# Substitutions in a nanobody designed against Spermatogenesis-associated protein 4

Target, Spermatogenesis-associated protein 4 from Cnidaria: MAHVLPREVLKWLQSLELSYPIHNSKRDFSNGYLIAEIFSWYYPQEIQIHMFQNGKSIESKISNWSLLQKLFNRLAFNIPKEEIDATIHCKSGAAVLLLQRIYMTLTQRSVPAFVESDIDF

Starting nanobody, numbered sequentially along the chain: QVQLQESGGGLVQAGGSLRLSCAASAASLTILWMGWYRQAPGKERAAAAAANSDGLTLAADSVKGRFTISRDNAKNTVYLQMNSLKPEDTAVYYCAAKVLTPGLTTYWGQGTQVTVSS

The two are predicted to dock like this:
Amino acid sequence: MAHVLPREVLKWLQSLELSYPIHNSKRDFSNGYLIAEIFSWYYPQEIQIHMFQNGKSIESKISNWSLLQKLFNRLAFNIPKEEIDATIHCKSGAAVLLLQRIYMTLTQRSVPAFVESDIDF
Amino acid sequence: QVQLQESGGGLVQAGGSLRLSCAASAASLTILWMGWYRQAPGKERAAAAAANSDGLTLAADSVKGRFTISRDNAKNTVYLQMNSLKPEDTAVYYCAAKVLTPGLTTYWGQGTQVTVSS
Repeated sequence: MAHVLPREVLKWLQSLELSYPIHNSKRDFSNGYLIAEIFSWYYPQEIQIHMFQNGKSIESKISNWSLLQKLFNRLAFNIPKEEIDATIHCKSGAAVLLLQRIYMTLTQRSVPAFVESDIDF
Repeated sequence: QVQLQESGGGLVQAGGSLRLSCAASAASLTILWMGWYRQAPGKERAAAAAANSDGLTLAADSVKGRFTISRDNAKNTVYLQMNSLKPEDTAVYYCAAKVLTPGLTTYWGQGTQVTVSS
């Protein structure tokens, strides 16, 4: 099943003027860099974006997600570990689900079509 | 202070197997990721495989299907099963641990030589 970002989430992402275009959400979010950039908009004093790398290597994934896990713990963001795991491995629909969860948490808005169990890993 | 003790390196024929282990002596510290990096002479050190505390594993494309990483959180130990070894796998293998501190700190082992002869 192909997953598409809901319109409200896409408009939100565009409003953040992220440093890199989103061409394929499952690949573009897998290393955690754009996730860190989103959080840097909301928590600029908690996250140092220059510590992150937008690379494809497993070192970039390890380093970025280690920093994000520290940030998530500090902010008490309860993102299911299965969703993080699936995003890191570029599973279909994982980044879309994760972004919807981040959107609702950071903006305090709802996504009417959100389905927590839609991803089969 | 985290200390990493590697073992299991050595000389092996191409097509053979080795198992590396790395134990961290770090009571009360949260170790987010443990893994293996390798560095051949004249090359940059590069991540080969890593595991986080929740069972997530990552491996470089060059070793996928041949290397398997596993982690025992109770012992703060990570294992690298290296099968179907090739001469290109010859390198010093370093254990690394990324530890949650007020920042994020990486601790390194002293390295163990793996040599694959043809």

All structures and binding effects described here were computed, not measured.

## Trial 1

L29F+L100F+L104M altered CDR1 and CDR3 of the starting binder. L29 had no consistent target contact, L100 lay against target K70, and L104 against target S66 and L67. The combination was strongly disfavored by the calculation. It gave no reliable pose, and this trial alone could not separate the three effects.

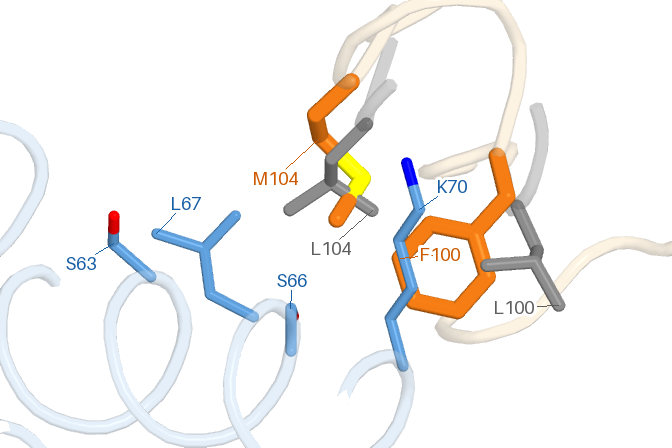
L104M and L100F with target S63, S66, L67 and K70, showing old side chains in gray, new ones in orange and target residues in blue. Only one of the repeated predictions is pictured each time, with dashes for its possible hydrogen bonds; a bond that most other predictions lack is treated as absent in the text.

## Trial 2

L104M alone replaced the CDR3 leucine touching target S66 and L67. It was predicted to weaken binding greatly, and no dependable pose emerged. Methionine is similarly hydrophobic but unbranched and more flexible, so this particular contact may have relied on the shape of leucine.

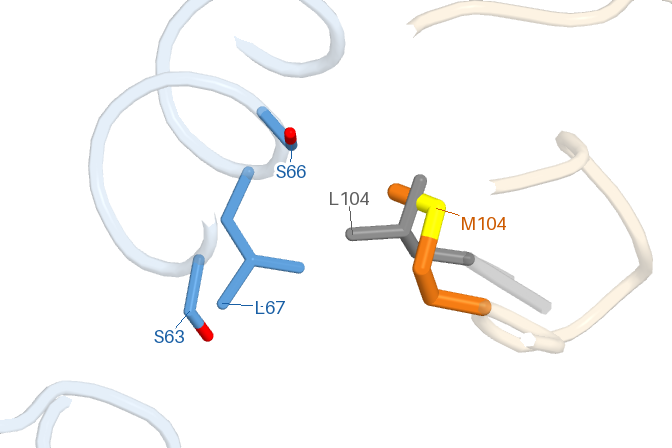
L104M with target S63, S66 and L67.

## Trial 3

L56Q+L58F+T101N changed two CDR2 leucines and a CDR3 threonine. Binder L56 had contacted target D85, I88 and H89, binder L58 had contacted target K61 and I88, and T101 had grazed target K70. The variant performed about as well in silico as the running best and was not retained.

The pose, however, was different. F58 lay against target V115, E116, I119 and F121, a largely hydrophobic stretch suited to an aromatic ring. Q56 brushed target P112, and N101 brushed target A76, F77 and N78. The tie therefore said little about the original site.

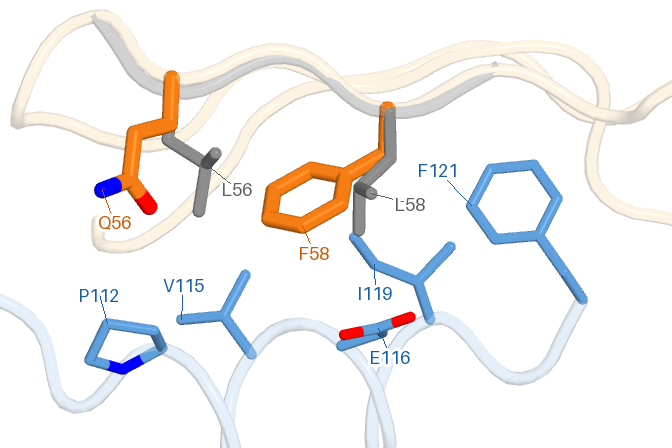
L58F and L56Q with target P112, V115, E116, I119 and F121, with the old binder laid onto the new pose.

## Trial 4

L56T put a smaller, polar side chain in place of the leucine touching target D85, I88 and H89. Expected affinity was essentially unchanged, and the starting design remained the running best. T56 kept only the contact with target D85, while binder T101 gained a backbone hydrogen bond to target K70, which may have offset the lost packing.

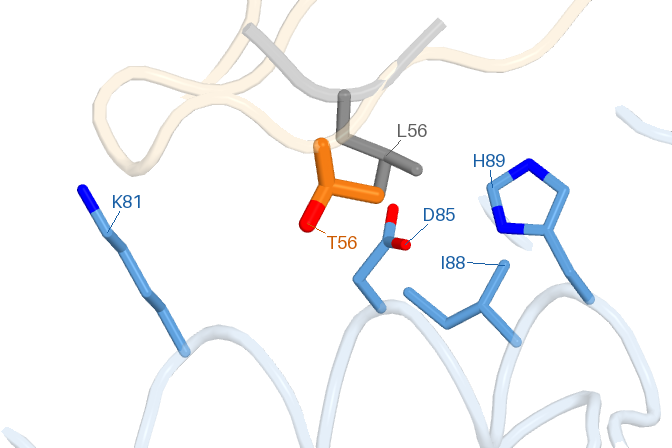
L56T with target K81, D85, I88 and H89.

## Trial 5

L104Y introduced an aromatic ring where leucine had met target S66 and L67. The variant underperformed badly in silico and could not be placed with confidence. Together with trial 2, this suggested that the starting pose left little freedom of shape at binder position 104.

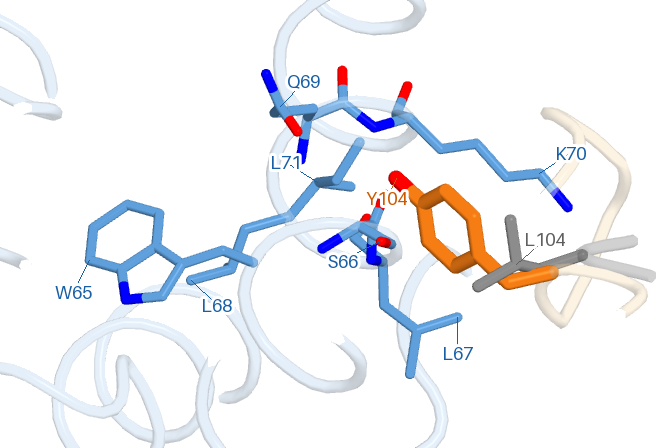
L104Y laid onto the earlier design's pose, with target W65, S66, L67, L68, Q69, K70 and L71.

## Trial 6

G103Y added a large side chain to a CDR3 glycine that had only grazed target K70. A large reduction in affinity was expected, and the pose was uncertain. Glycine permits backbone angles that other residues resist, so tyrosine may have distorted the loop or crowded the interface.

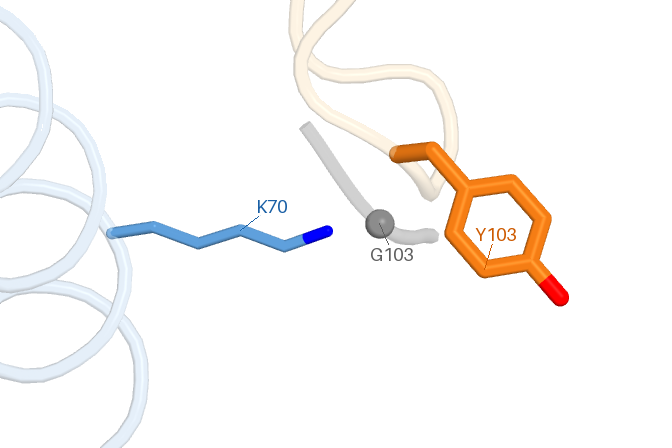
G103Y with target K70.

## Trial 7

L100V shortened the CDR3 side chain resting against target K70. The calculation had no clear preference, and the substitution was not kept. V100 preserved that contact, suggesting that a smaller aliphatic group sufficed beside the lysine's hydrocarbon stem. Binder D54 and T101 gained backbone hydrogen bonds to target K81 and K70, respectively, and binder L58 reached target H89, all without a net predicted benefit.

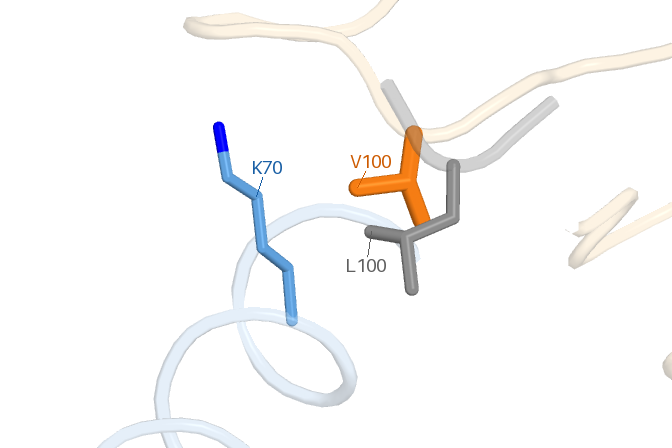
L100V with target K70.

## Trial 8

L56H placed an imidazole ring where leucine had touched target D85, I88 and H89. This was predicted to weaken binding, and no reliable pose was found. Threonine had been tolerated, so polarity alone was an unlikely cause; a ring that is both polar and rigid may have fitted poorly beside target I88.

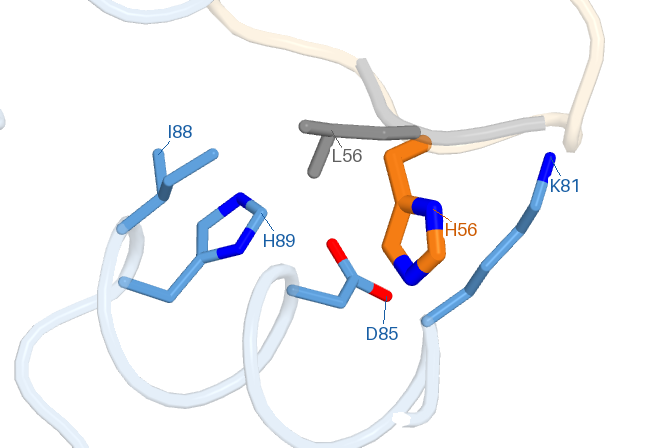
L56H laid onto the earlier design's pose, with target K81, D85, I88 and H89.

## Trial 9

L56A+L58K+G103Y changed the leucine touching target D85, I88 and H89, the leucine touching target K61 and I88, and the glycine near target K70. The calculation heavily disfavored the set and left its pose unresolved. Alanine offers little packing surface, and lysine might have been repelled by target K61, but G103Y had caused a large predicted loss on its own.

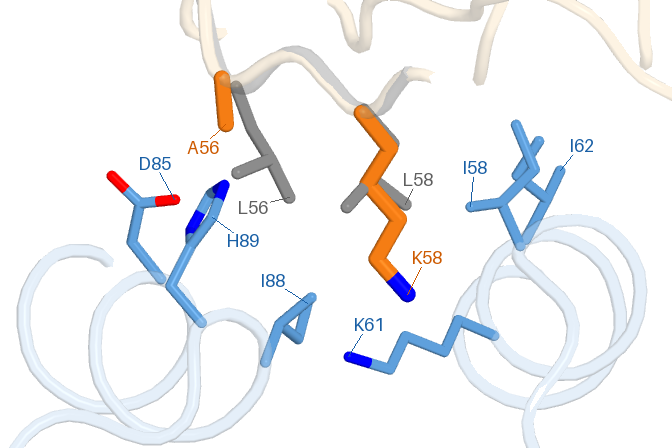
L58K and L56A laid onto the earlier design's pose, with target I58, K61, I62, D85, I88 and H89.

## Trial 10

G103L gave an aliphatic side chain to the glycine at the edge of target K70. The variant fell far short of the running best in silico, with no trustworthy pose. Since leucine and tyrosine fared alike, the likely problem was the loss of glycine's small size or backbone freedom.

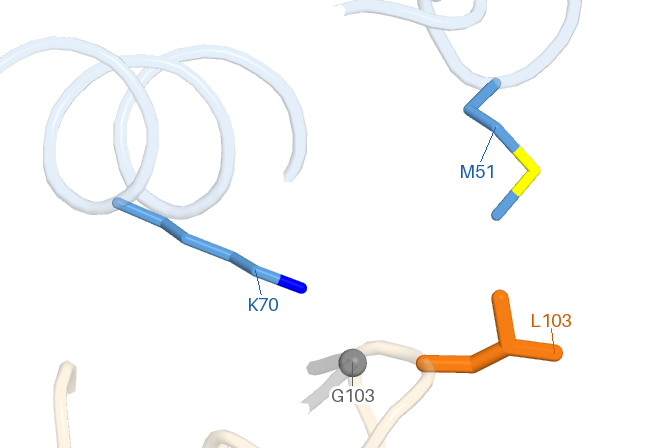
G103L with target M51 and K70.

## Trial 11

N52H+L56D+L104Y altered CDR2 and CDR3. N52 had lightly touched target Q69, L56 had contacted target D85, I88 and H89, and L104 had contacted target S66 and L67. Binding was predicted to weaken sharply, and no pose was well supported. Aspartate may have been repelled by target D85, although L104Y alone could have accounted for the result.

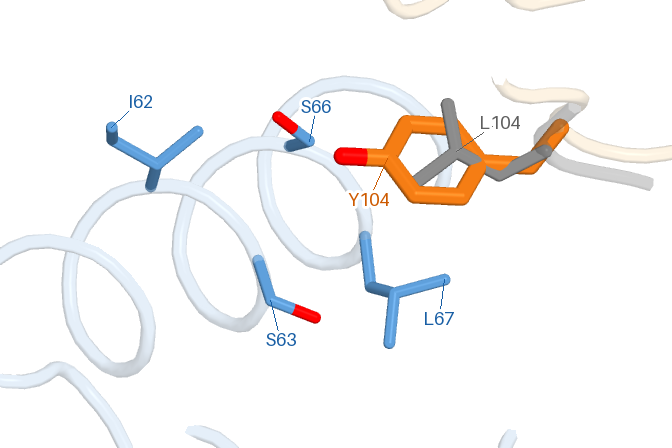
L104Y laid onto the earlier design's pose, with target I62, S63, S66 and L67.

## Trial 12

P102W+G103Q+L104I replaced three consecutive CDR3 residues. P102 and G103 had grazed target K70, while L104 had lain against target S66 and L67. The set was expected to reduce affinity greatly, and its placement was uncertain. Losing a proline and a glycine together may have disrupted a turn in the loop, though no substitution was isolated.

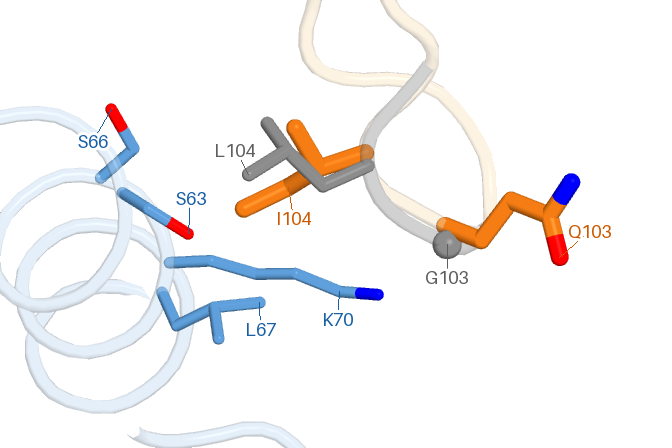
L104I and G103Q laid onto the earlier design's pose, with target S63, S66, L67 and K70.

## Trial 13

L32K+L56V+L100M changed one leucine in each CDR. L32 had touched target S66, L56 had touched target D85, I88 and H89, and L100 had touched target K70. The variant underperformed by a wide margin in silico and lacked a credible pose. Placing a charge at the packed position 32 was the most drastic chemical change, but the cause remained unresolved.

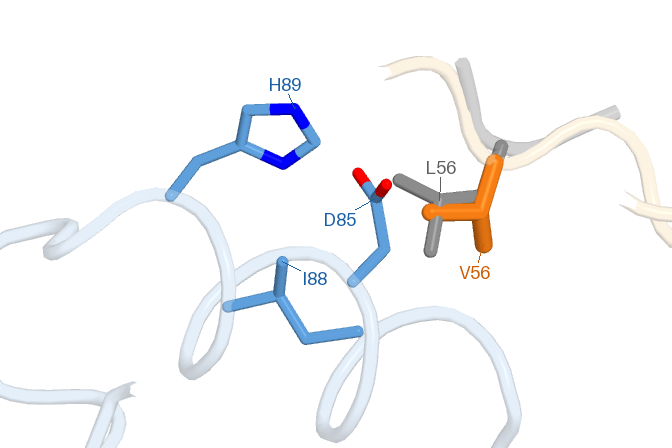
L56V with target D85, I88 and H89.

## Trial 14

L56F+L58S+T101V changed the leucine touching target D85, I88 and H89, the leucine touching target K61 and I88, and the threonine grazing target K70. The combination was predicted to strengthen binding and became the running best.

The pose shifted. F56 lay against target Q69, K81, I84 and I88, binder S58 met target I58, and V101 had no consistent contact. Binder L32 gained contacts with target S63 and L67, and binder W33 with target E59. Packing was lost between binder D54 and target K81, binder K98 and target I62, and binder L104 and target S66.

The nonpolar phenyl ring plausibly suited the two target isoleucines, while the small serine may have allowed the binder to settle differently. No substitution could be credited individually.

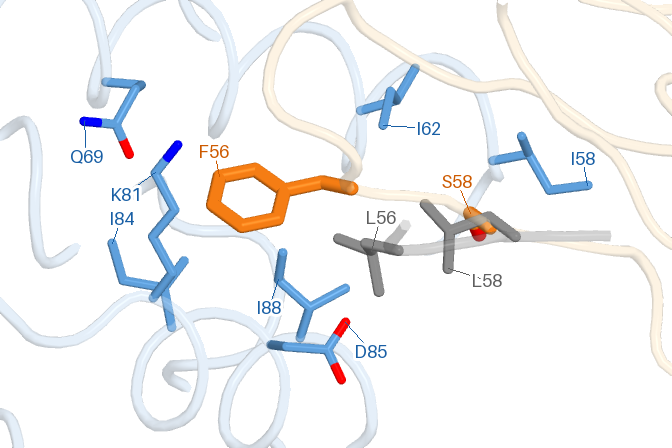
L56F and L58S with target I58, I62, Q69, K81, I84, D85 and I88.

## Trial 15

S58L restored leucine in the new running best, where binder S58 had touched target I58. The reversion was strongly disfavored by the calculation and yielded no reliable pose. Serine therefore mattered in the presence of F56 and V101. Leucine had been accommodated in the starting pose but was perhaps too bulky for the shifted one.

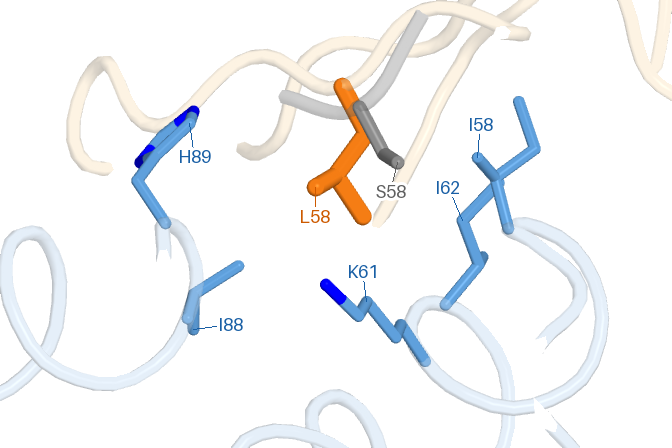
S58L with target I58, K61, I62, I88 and H89.

## Trial 16

W33K replaced the CDR1 tryptophan that lay against target E59, I62 and S63 and hydrogen-bonded to target S63. A steep drop in affinity was expected, and the variant could not be positioned reliably. Although lysine could in principle pair with target E59, it probably could not replace the indole's broad packing surface and fixed hydrogen-bond geometry.

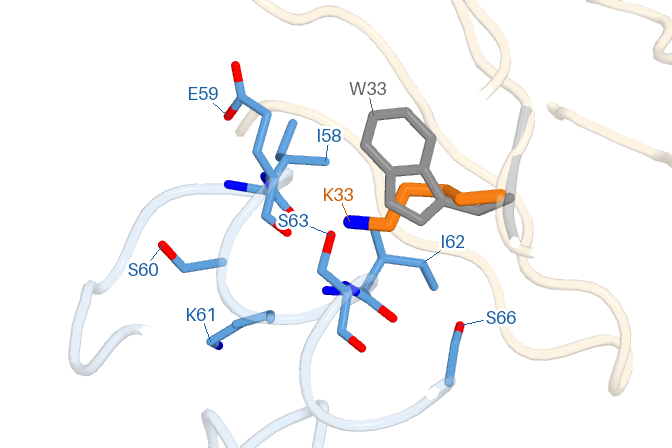
W33K laid onto the earlier design's pose, with target I58, E59, S60, K61, I62, S63 and S66.

## Trial 17

G103F added a ring to the CDR3 glycine, which now lightly touched target M51. It was predicted to weaken binding severely, leaving no well-defined pose. Replacing this glycine had thus been costly with different target neighbors, suggesting a requirement of the loop itself.

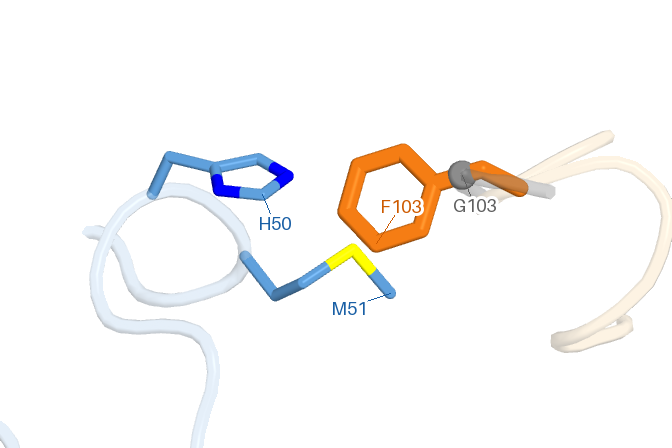
G103F laid onto the earlier design's pose, with target H50 and M51.

## Trial 18

L104M replaced the leucine that, in the running best, rested against target M51. The variant outperformed that design in silico and was carried forward. M104 retained the contact with target M51, so no new partner explained the gain.

The same substitution had been strongly disfavored in trial 2, when L104 faced target S66 and L67. A flexible thioether may fit better against another methionine than against that earlier surface.

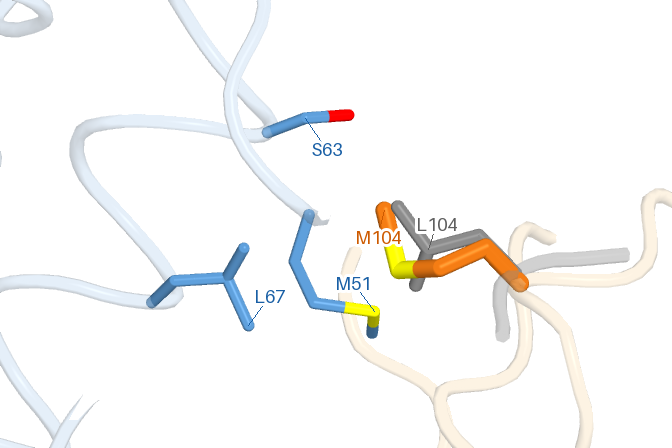
L104M with target M51, S63 and L67.

## Final design and target preferences

The best design overall carried L56F+L58S+T101V+L104M. It was predicted to bind far more strongly than the starting design, with moderate confidence in the modelled interface.

Final nanobody: QVQLQESGGGLVQAGGSLRLSCAASAASLTILWMGWYRQAPGKERAAAAAANSDGFTSAADSVKGRFTISRDNAKNTVYLQMNSLKPEDTAVYYCAAKVLVPGMTTYWGQGTQVTVSS

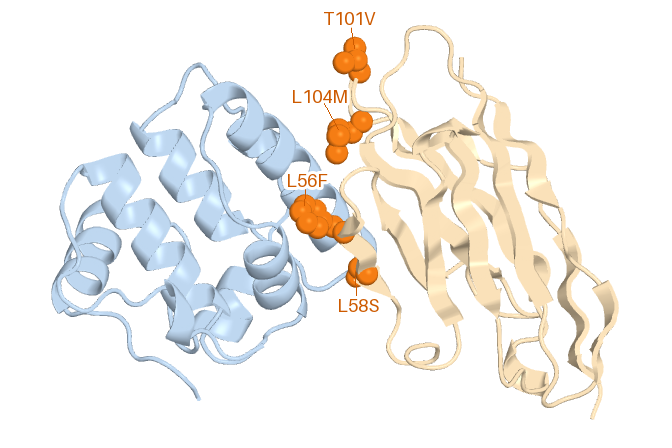
The final complex, with the target in pale blue, the binder in pale orange and side chains that differ from the start as orange spheres.

The predictions favored mainly hydrophobic coverage of the target's helices. Binder W33 supplied a broad ring against target E59, I62 and S63, with a hydrogen bond to S63. Binder L32 spanned target S63, S66, L67 and K70, and L100 also met K70, where valine had sufficed in the starting pose. A nonpolar ring at binder position 56, paired with a small residue at 58, covered target Q69, I84 and I88. Methionine was preferred at binder position 104 once it faced target M51.

Other modelled contacts were never tested by individual substitutions. Binder Y37 and N52 hydrogen-bonded to target E59 and S66, respectively, and binder D54 formed a salt bridge with target K81. Binder A47 and A50 provided small nonpolar contacts with target I58 and I62.

The predictions argued against replacing binder G103 with larger residues, exchanging W33 for lysine, or restoring L58 alongside F56 and V101. In the starting pose, they also disfavored histidine at position 56 and methionine or tyrosine at 104, so side-chain preferences were best judged against the target surface that each position faced.